Variants of a nanobody against an ANTAR domain-containing protein

The target is an ANTAR domain-containing protein from Actinomycetes.

Target sequence, possibly one domain of the protein: MGTSSELNGVLSERHVIAIAVGMLMQRCKLRRIDATRRLTQVATVSKVSMFDAASLLIDTHPRPLRPEYN

Starting nanobody, numbered sequentially like the target rather than by an antibody scheme: QLQLQESGPGLVKPSETLSLTCTVSGGSVSDRRYYWGWIRQPPGKGLEWIGHIYLLDRTSYNPSLENRVTISVDTSKNQFSLKLSSVTAADTAVYYCARGELDFDRGSSSTYRGQGTLVTVSS

Nothing here is measured: all structures and effects on binding are computed predictions.

1. Our model suggests that L102G+S108E greatly hinders recognition of the target. In the starting design, our first incumbent, Leu102 of the binder's CDR3 loop rests against the target's helical residues Val42 and Leu56, while binder Ser108 only grazes target Val42 and Val45. The mutant cannot be placed reliably. Glycine removes a hydrophobic side chain and glutamate brings charge near nonpolar surface, so either swap could be responsible.

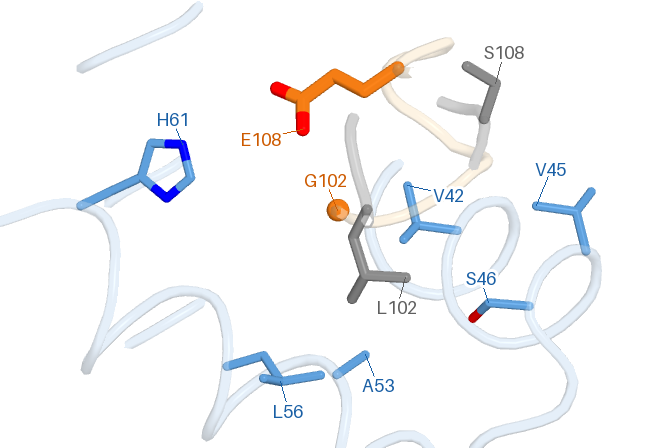
L102G+S108E laid onto the incumbent's pose near target Val42, Val45 and Leu56, with old side chains gray, new ones orange and target residues blue. Throughout, dashed lines are the polar contacts of just the one model drawn; a bond that most other predictions lack is treated as absent in the text.

2. In predicted binding, F104R+D105R is a large step backward from the incumbent. CDR3 Phe104 sits among target Leu24, Leu39, Val42, Ala53 and Leu57, and its neighbor Asp105 forms a salt bridge with target Arg27. Both make backbone hydrogen bonds to target Arg38. No dependable pose emerges with the arginines, plausibly because one puts charge in a hydrophobic pocket and the other faces a like charge.

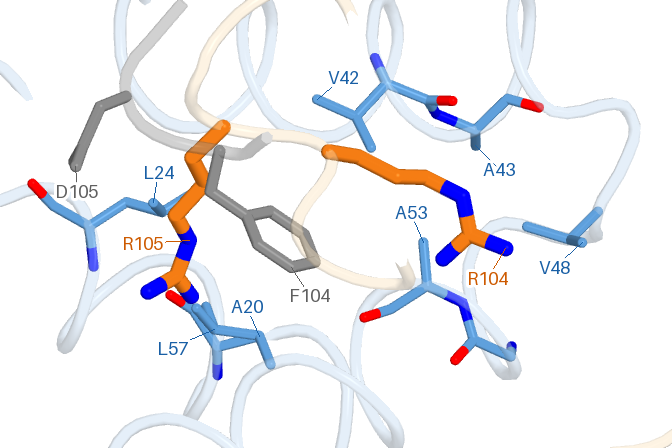
F104R+D105R laid onto the incumbent's pose, with target Leu24, Val42, Ala53 and Leu57.

3. For R32N+D105I, the computed binding outlook is negative relative to the incumbent. CDR1 Arg32 loses its salt bridge with target Asp59, which asparagine only brushes. Binder Ile105 keeps the backbone bond to target Arg38 but cannot pair with Arg27. Elsewhere, binder Phe104 leaves target Ala53, and binder Arg58 gains a hydrogen bond to target Ser55. The lost charge pairs probably outweigh that gain.

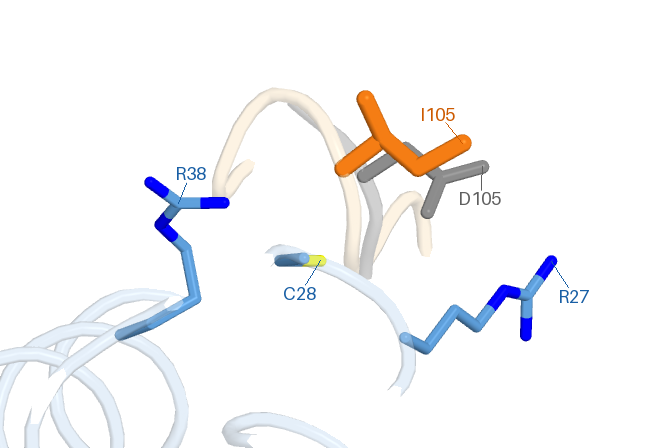
D105I beside target Arg27, Cys28 and Arg38.

4. Against the target, the F104K+D105F form is predicted to perform far worse than the incumbent. Its binding position is unresolved, so we reason from the old contacts. Lysine would be costly to bury where binder Phe104 sits, and phenylalanine at 105 offers target Arg27 no negative charge.

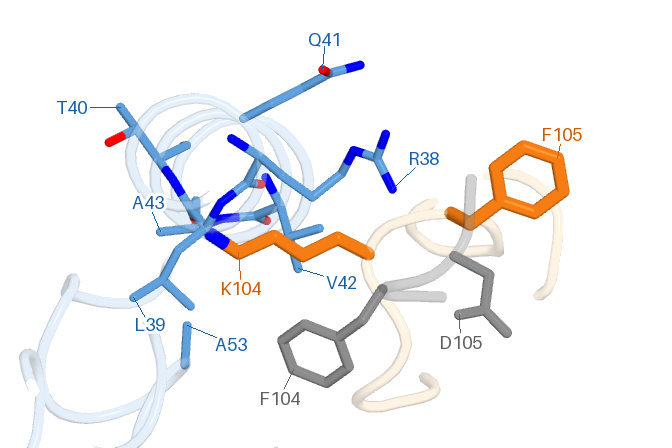
F104K+D105F laid onto the incumbent's pose, with target Arg38, Leu39 and Val42.

5. The modelled consequence of R33N+F104P for complex formation is a loss. Binder Pro104 still touches target Leu24 and Leu57 and keeps the backbone bond to Arg38, but no longer reaches Leu39, Val42 or Ala53. CDR1 Asn33 lies more firmly on target Thr60 than arginine does, and binder Leu102 picks up target Leu57. These additions apparently cannot make up for an underfilled pocket.

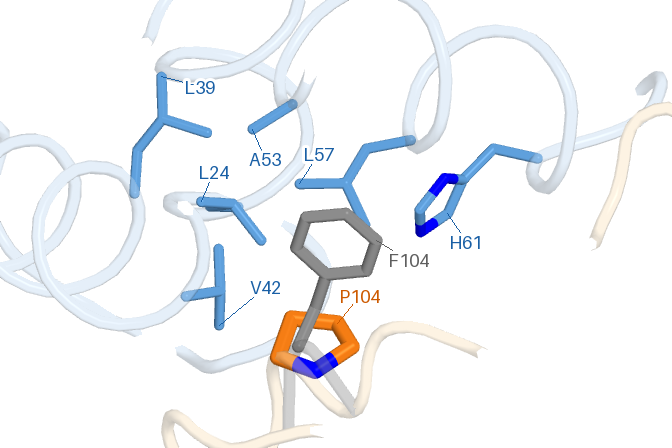
F104P among target Leu24, Leu39, Val42, Ala53 and Leu57.

6. Our model suggests that F104T+S109T strongly impairs recognition of the target. The mutant has no trustworthy pose. CDR3 Ser109 only skims target Val45 and Ser46, so it has little contact to lose. The likelier cause is trading the large ring at binder position 104 for a small polar side chain, although the pair does not isolate it.

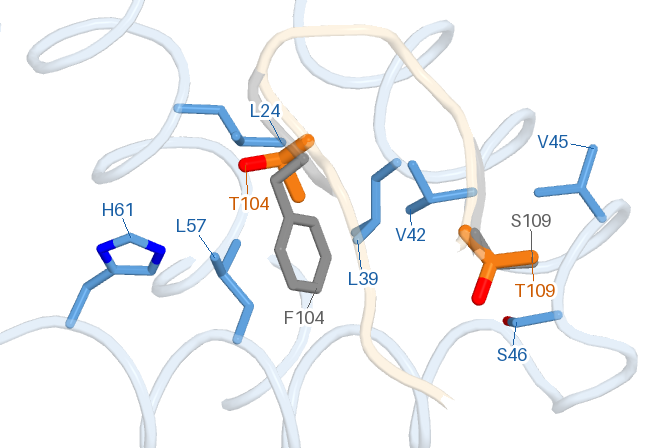
F104T+S109T with target Leu24, Val42, Val45, Ser46 and Leu57.

7. In predicted binding, L102V+S109N is an improvement over the incumbent. Binder Val102 keeps target Val42 but gives up Leu56, while Asn109 settles against target Val45 and hydrogen-bonds to its backbone. Binder Phe104 exchanges target Leu39 for Leu56, and CDR2 Leu55 and Arg58 both gain contact with target Ser55. A compact residue at 102 and a more engaged one at 109 may each help. Both swaps are carried forward.

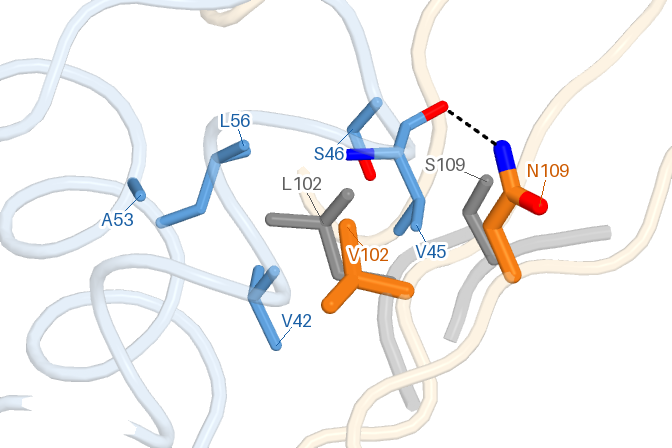
L102V+S109N with target Val42, Val45, Ser46 and Leu56.

8. For R32T+V102W, the computed binding outlook is strongly negative against the new incumbent. No convincing complex is obtained. Threonine cannot reproduce binder Arg32's salt bridge with target Asp59, and tryptophan may be too bulky for the space that binder Val102 occupies beside target Val42.

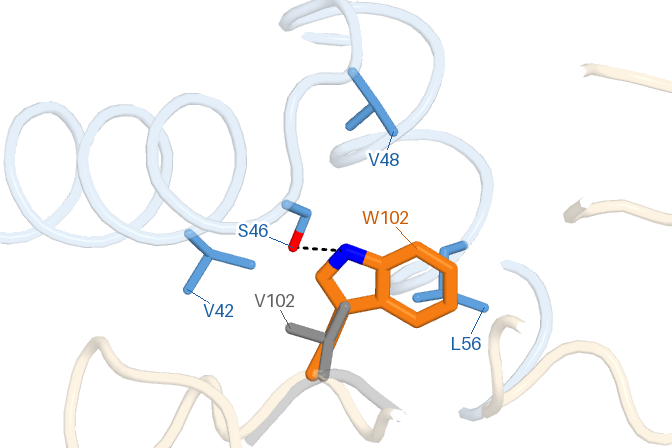
V102W near target Val42, Ser46, Val48 and Leu56.

9. The L55D+N109Q form is expected to perform better against the target than the incumbent. Binder Leu55 lies against target Ser55, Leu56 and Asp59, whereas Asp55 makes no lasting contact. Binder Gln109 stays on target Val45 without the backbone hydrogen bond. Nearby, binder Tyr35 gains target Leu56, and binder Tyr54 trades its contact with target Val48 and hydrogen bond to Asp52 for packing and a backbone bond at Ser55. These mixed changes do not clearly explain the gain. Both swaps join the incumbent.

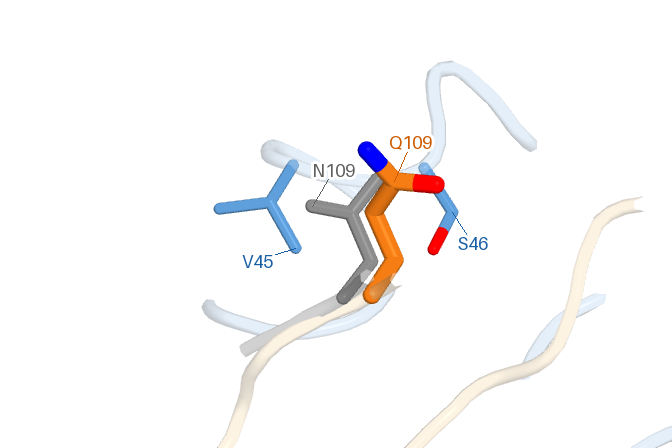
N109Q beside target Val45 and Ser46.

10. The modelled consequence of V102E+F104Q for complex formation is a heavy loss. In the incumbent, Val102 and Phe104 together cover target Leu24, Val42, Leu56 and Leu57. The mutant finds no reliable position, probably because glutamate and glutamine would have to shed water to lie on a patch with few polar partners.

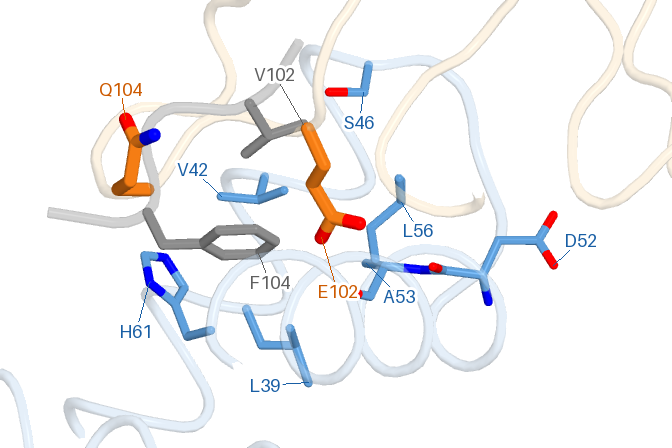
V102E+F104Q laid onto the incumbent's pose, with target Leu39, Val42, Ala53 and Leu56.

11. Our model suggests that Y54H+G107A severely hinders recognition of the target. CDR2 Tyr54 lies along target Asp52, Ser55 and Leu56, hydrogen-bonding to the helix backbone and to Asp59; histidine retains only packing on Leu56. CDR3 Gly107 makes a backbone hydrogen bond to target Gln41, which alanine merely touches. Binder Arg33, Tyr35 and Arg58 also lose contacts, so the disturbance seems to spread across the loops.

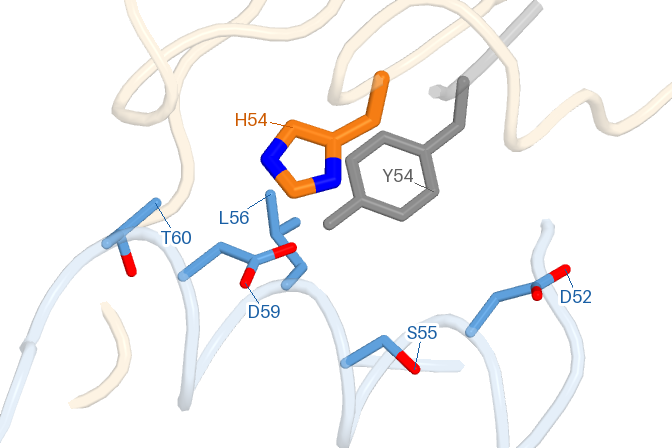
Y54H with target Asp52, Ser55, Leu56 and Asp59.

12. In predicted binding, Y35F+Q109Y is a step forward from the incumbent. Without its hydroxyl, CDR1 residue 35 gives up a hydrogen bond to target Ser46 and sits on the nonpolar Val48 and Leu56. Binder Tyr109 covers target Ser46 as well as Val45. Binder Val102 gains target Leu56 and Phe104 gains target His61, though binder His52 loses its contacts with target Lys47 and Val48. Better-matched aromatic packing is a plausible reason, and both swaps are kept.

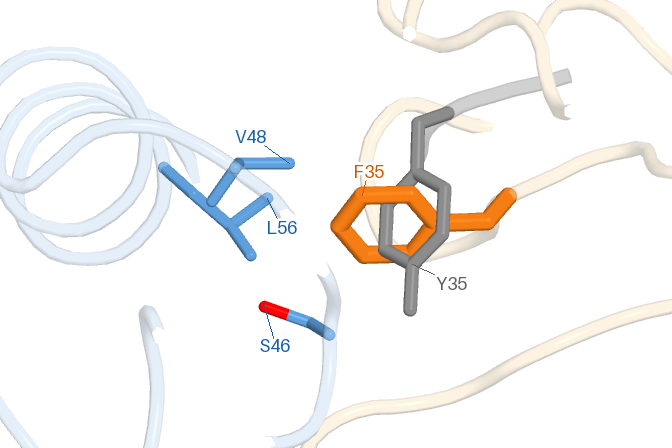
Y35F with target Ser46, Val48 and Leu56.

13. For R32F+F104D, the computed binding outlook is far poorer than the incumbent's. The model cannot settle on a complex. Phenylalanine at binder position 32 removes the charge partner of target Asp59. Aspartate at 104 presents a short, charged group to target Leu24, Val42, Leu56 and Leu57, a pocket that seems no more hospitable to negative charge than to positive.

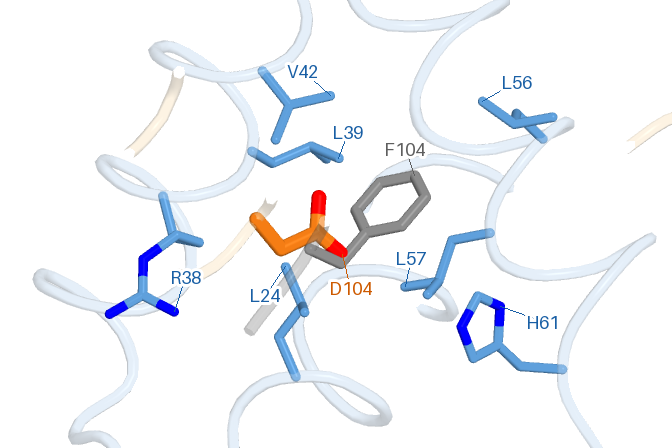
F104D laid onto the incumbent's pose among target Leu24, Val42, Leu56, Leu57 and His61.

14. Against the target, the H52W+Y54V form is predicted to perform worse than the incumbent. CDR2 Trp52 preserves histidine's hydrogen bond to the backbone of target Ser46. In this incumbent, Tyr54 again touches target Val48 and hydrogen-bonds to Asp52, whereas valine only rests against Asp52. Binder Arg58 and Ser60 gain packing, and Phe104 exchanges target Leu24 for Ala53. Losing tyrosine's reach and hydroxyl may be the main cost.

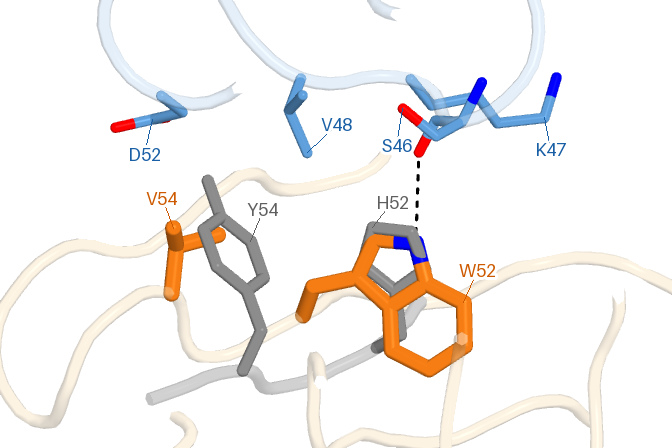
H52W+Y54V with target Ser46, Lys47, Val48 and Asp52.

15. The modelled consequence of R33H+G107W for complex formation is a large loss. In the incumbent, Arg33 leans on target Thr60 and Gly107 bonds through its backbone to target Gln41. The mutant lacks a credible pose. Glycine permits close approach and unusual backbone angles, and tryptophan could interfere with either.

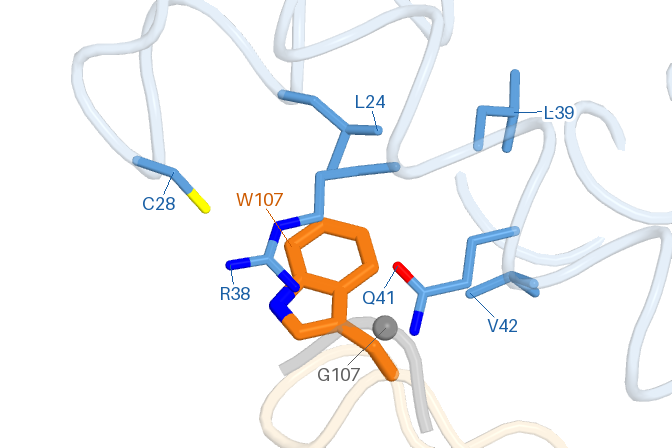
G107W near target Arg38, Leu39, Gln41 and Val42.

16. Our model suggests that R58Q+G107T sharply reduces recognition of the target. Glutamine removes the charge with which CDR2 Arg58 now forms a salt bridge to target Asp52. Threonine adds a branched side chain where the binder's backbone meets target Gln41. The resulting pose is uncertain, and this mutant alone cannot separate the two effects.

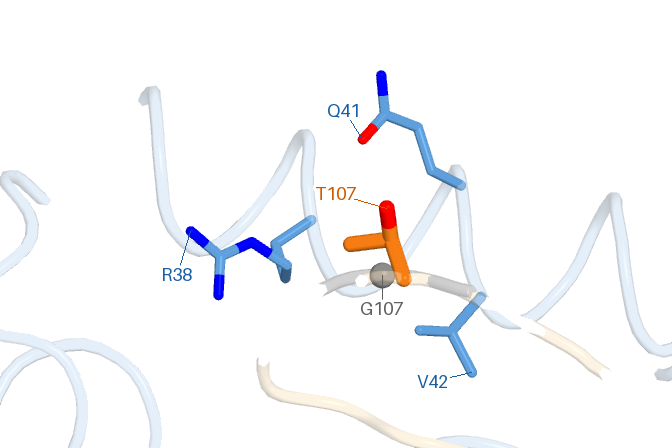
G107T beside target Arg38, Gln41 and Val42.

17. In predicted binding, R58S+R106K is about level with the incumbent, which stays in place. Binder Ser58 loses the salt bridge to target Asp52 and finds no steady replacement, while CDR3 Lys106, like arginine, only grazes target Arg38 and Gln41. That bridge therefore looks dispensable, which points to G107T as the likelier problem in mutant 16.

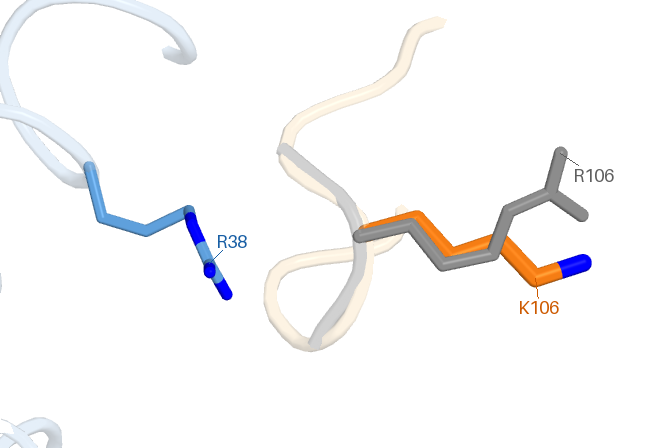
R106K beside target Arg38.

18. For D105I+G107N, the computed binding outlook is strongly negative. Isoleucine removes the charge pairing with target Arg27, asparagine replaces the glycine next to target Gln41, and no reliable placement remains. In mutant 3, on an earlier background, D105I comes with a defined pose and a smaller loss, so the glycine swap probably adds to the damage.

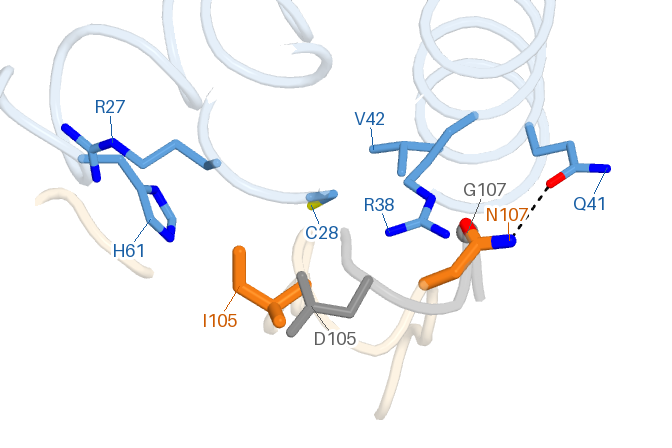
D105I+G107N with target Arg27, Arg38 and Gln41.

19. The F104L+G107A form is expected to perform far worse against the target than the incumbent. Binder Leu104 keeps target Val42, Leu57, His61 and the backbone bond to Arg38, but misses Leu24 and Leu56. Binder Val102 also loses target Leu56. As in mutant 11, Ala107 touches target Gln41 without the hydrogen bond. Even conservative swaps appear to spoil the fit of this loop, though their shares are unknown.

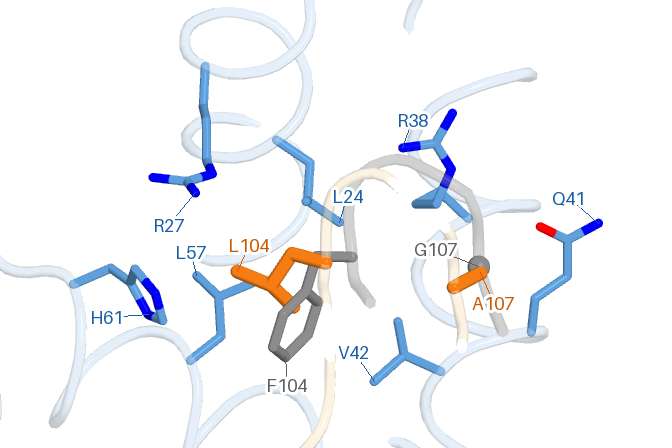
F104L+G107A with target Leu24, Gln41, Val42, Leu57 and His61.

The best design overall is mutant 12, which differs from the start by Y35F+L55D+L102V+S109Y. It is predicted to bind far better than the start, with a confidently modelled interface.

Final sequence: QLQLQESGPGLVKPSETLSLTCTVSGGSVSDRRYFWGWIRQPPGKGLEWIGHIYDLDRTSYNPSLENRVTISVDTSKNQFSLKLSSVTAADTAVYYCARGEVDFDRGSYSTYRGQGTLVTVSS

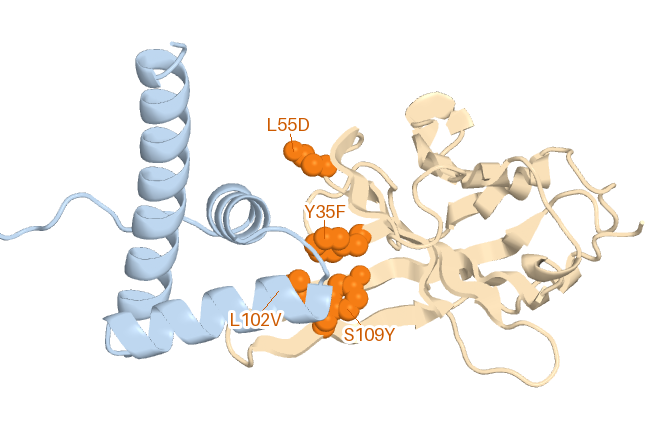
The whole final complex, with the target pale blue, the binder pale orange and side chains that differ from the start as orange spheres.

What does this target want from a binder? The predictions favor a CDR3 that fills the hydrophobic pocket formed by target Leu24, Val42, Leu56 and Leu57. That means phenylalanine at binder position 104, supported by a compact nonpolar residue such as valine at 102. Alongside, they favor aspartate at 105 to pair with target Arg27, and glycine at 107 for the backbone bond to target Gln41.

Around this core, the favored binder has aromatic residues over the target's stretch from Val45 to Leu56: Phe35, Tyr109 and Tyr54, the last also supplying a hydrogen bond. Binder Arg32 complements target Asp59, while Trp49, His52 and Ser60 hold target Ser46 and Lys47. Binder positions 58 and 106 appear more tolerant. Binder Asp55 lies near the like charge of target Asp59 and is never tested alone, so it should not be read as a requirement.

The predictions disfavor charged, polar or smaller residues at binder position 104, any side chain at 107, glycine, charge or great bulk at 102, shorter residues at 54, and loss of the charges at 32 and 105. Because every mutant carries two swaps, each of these preferences is an inference from the series as a whole.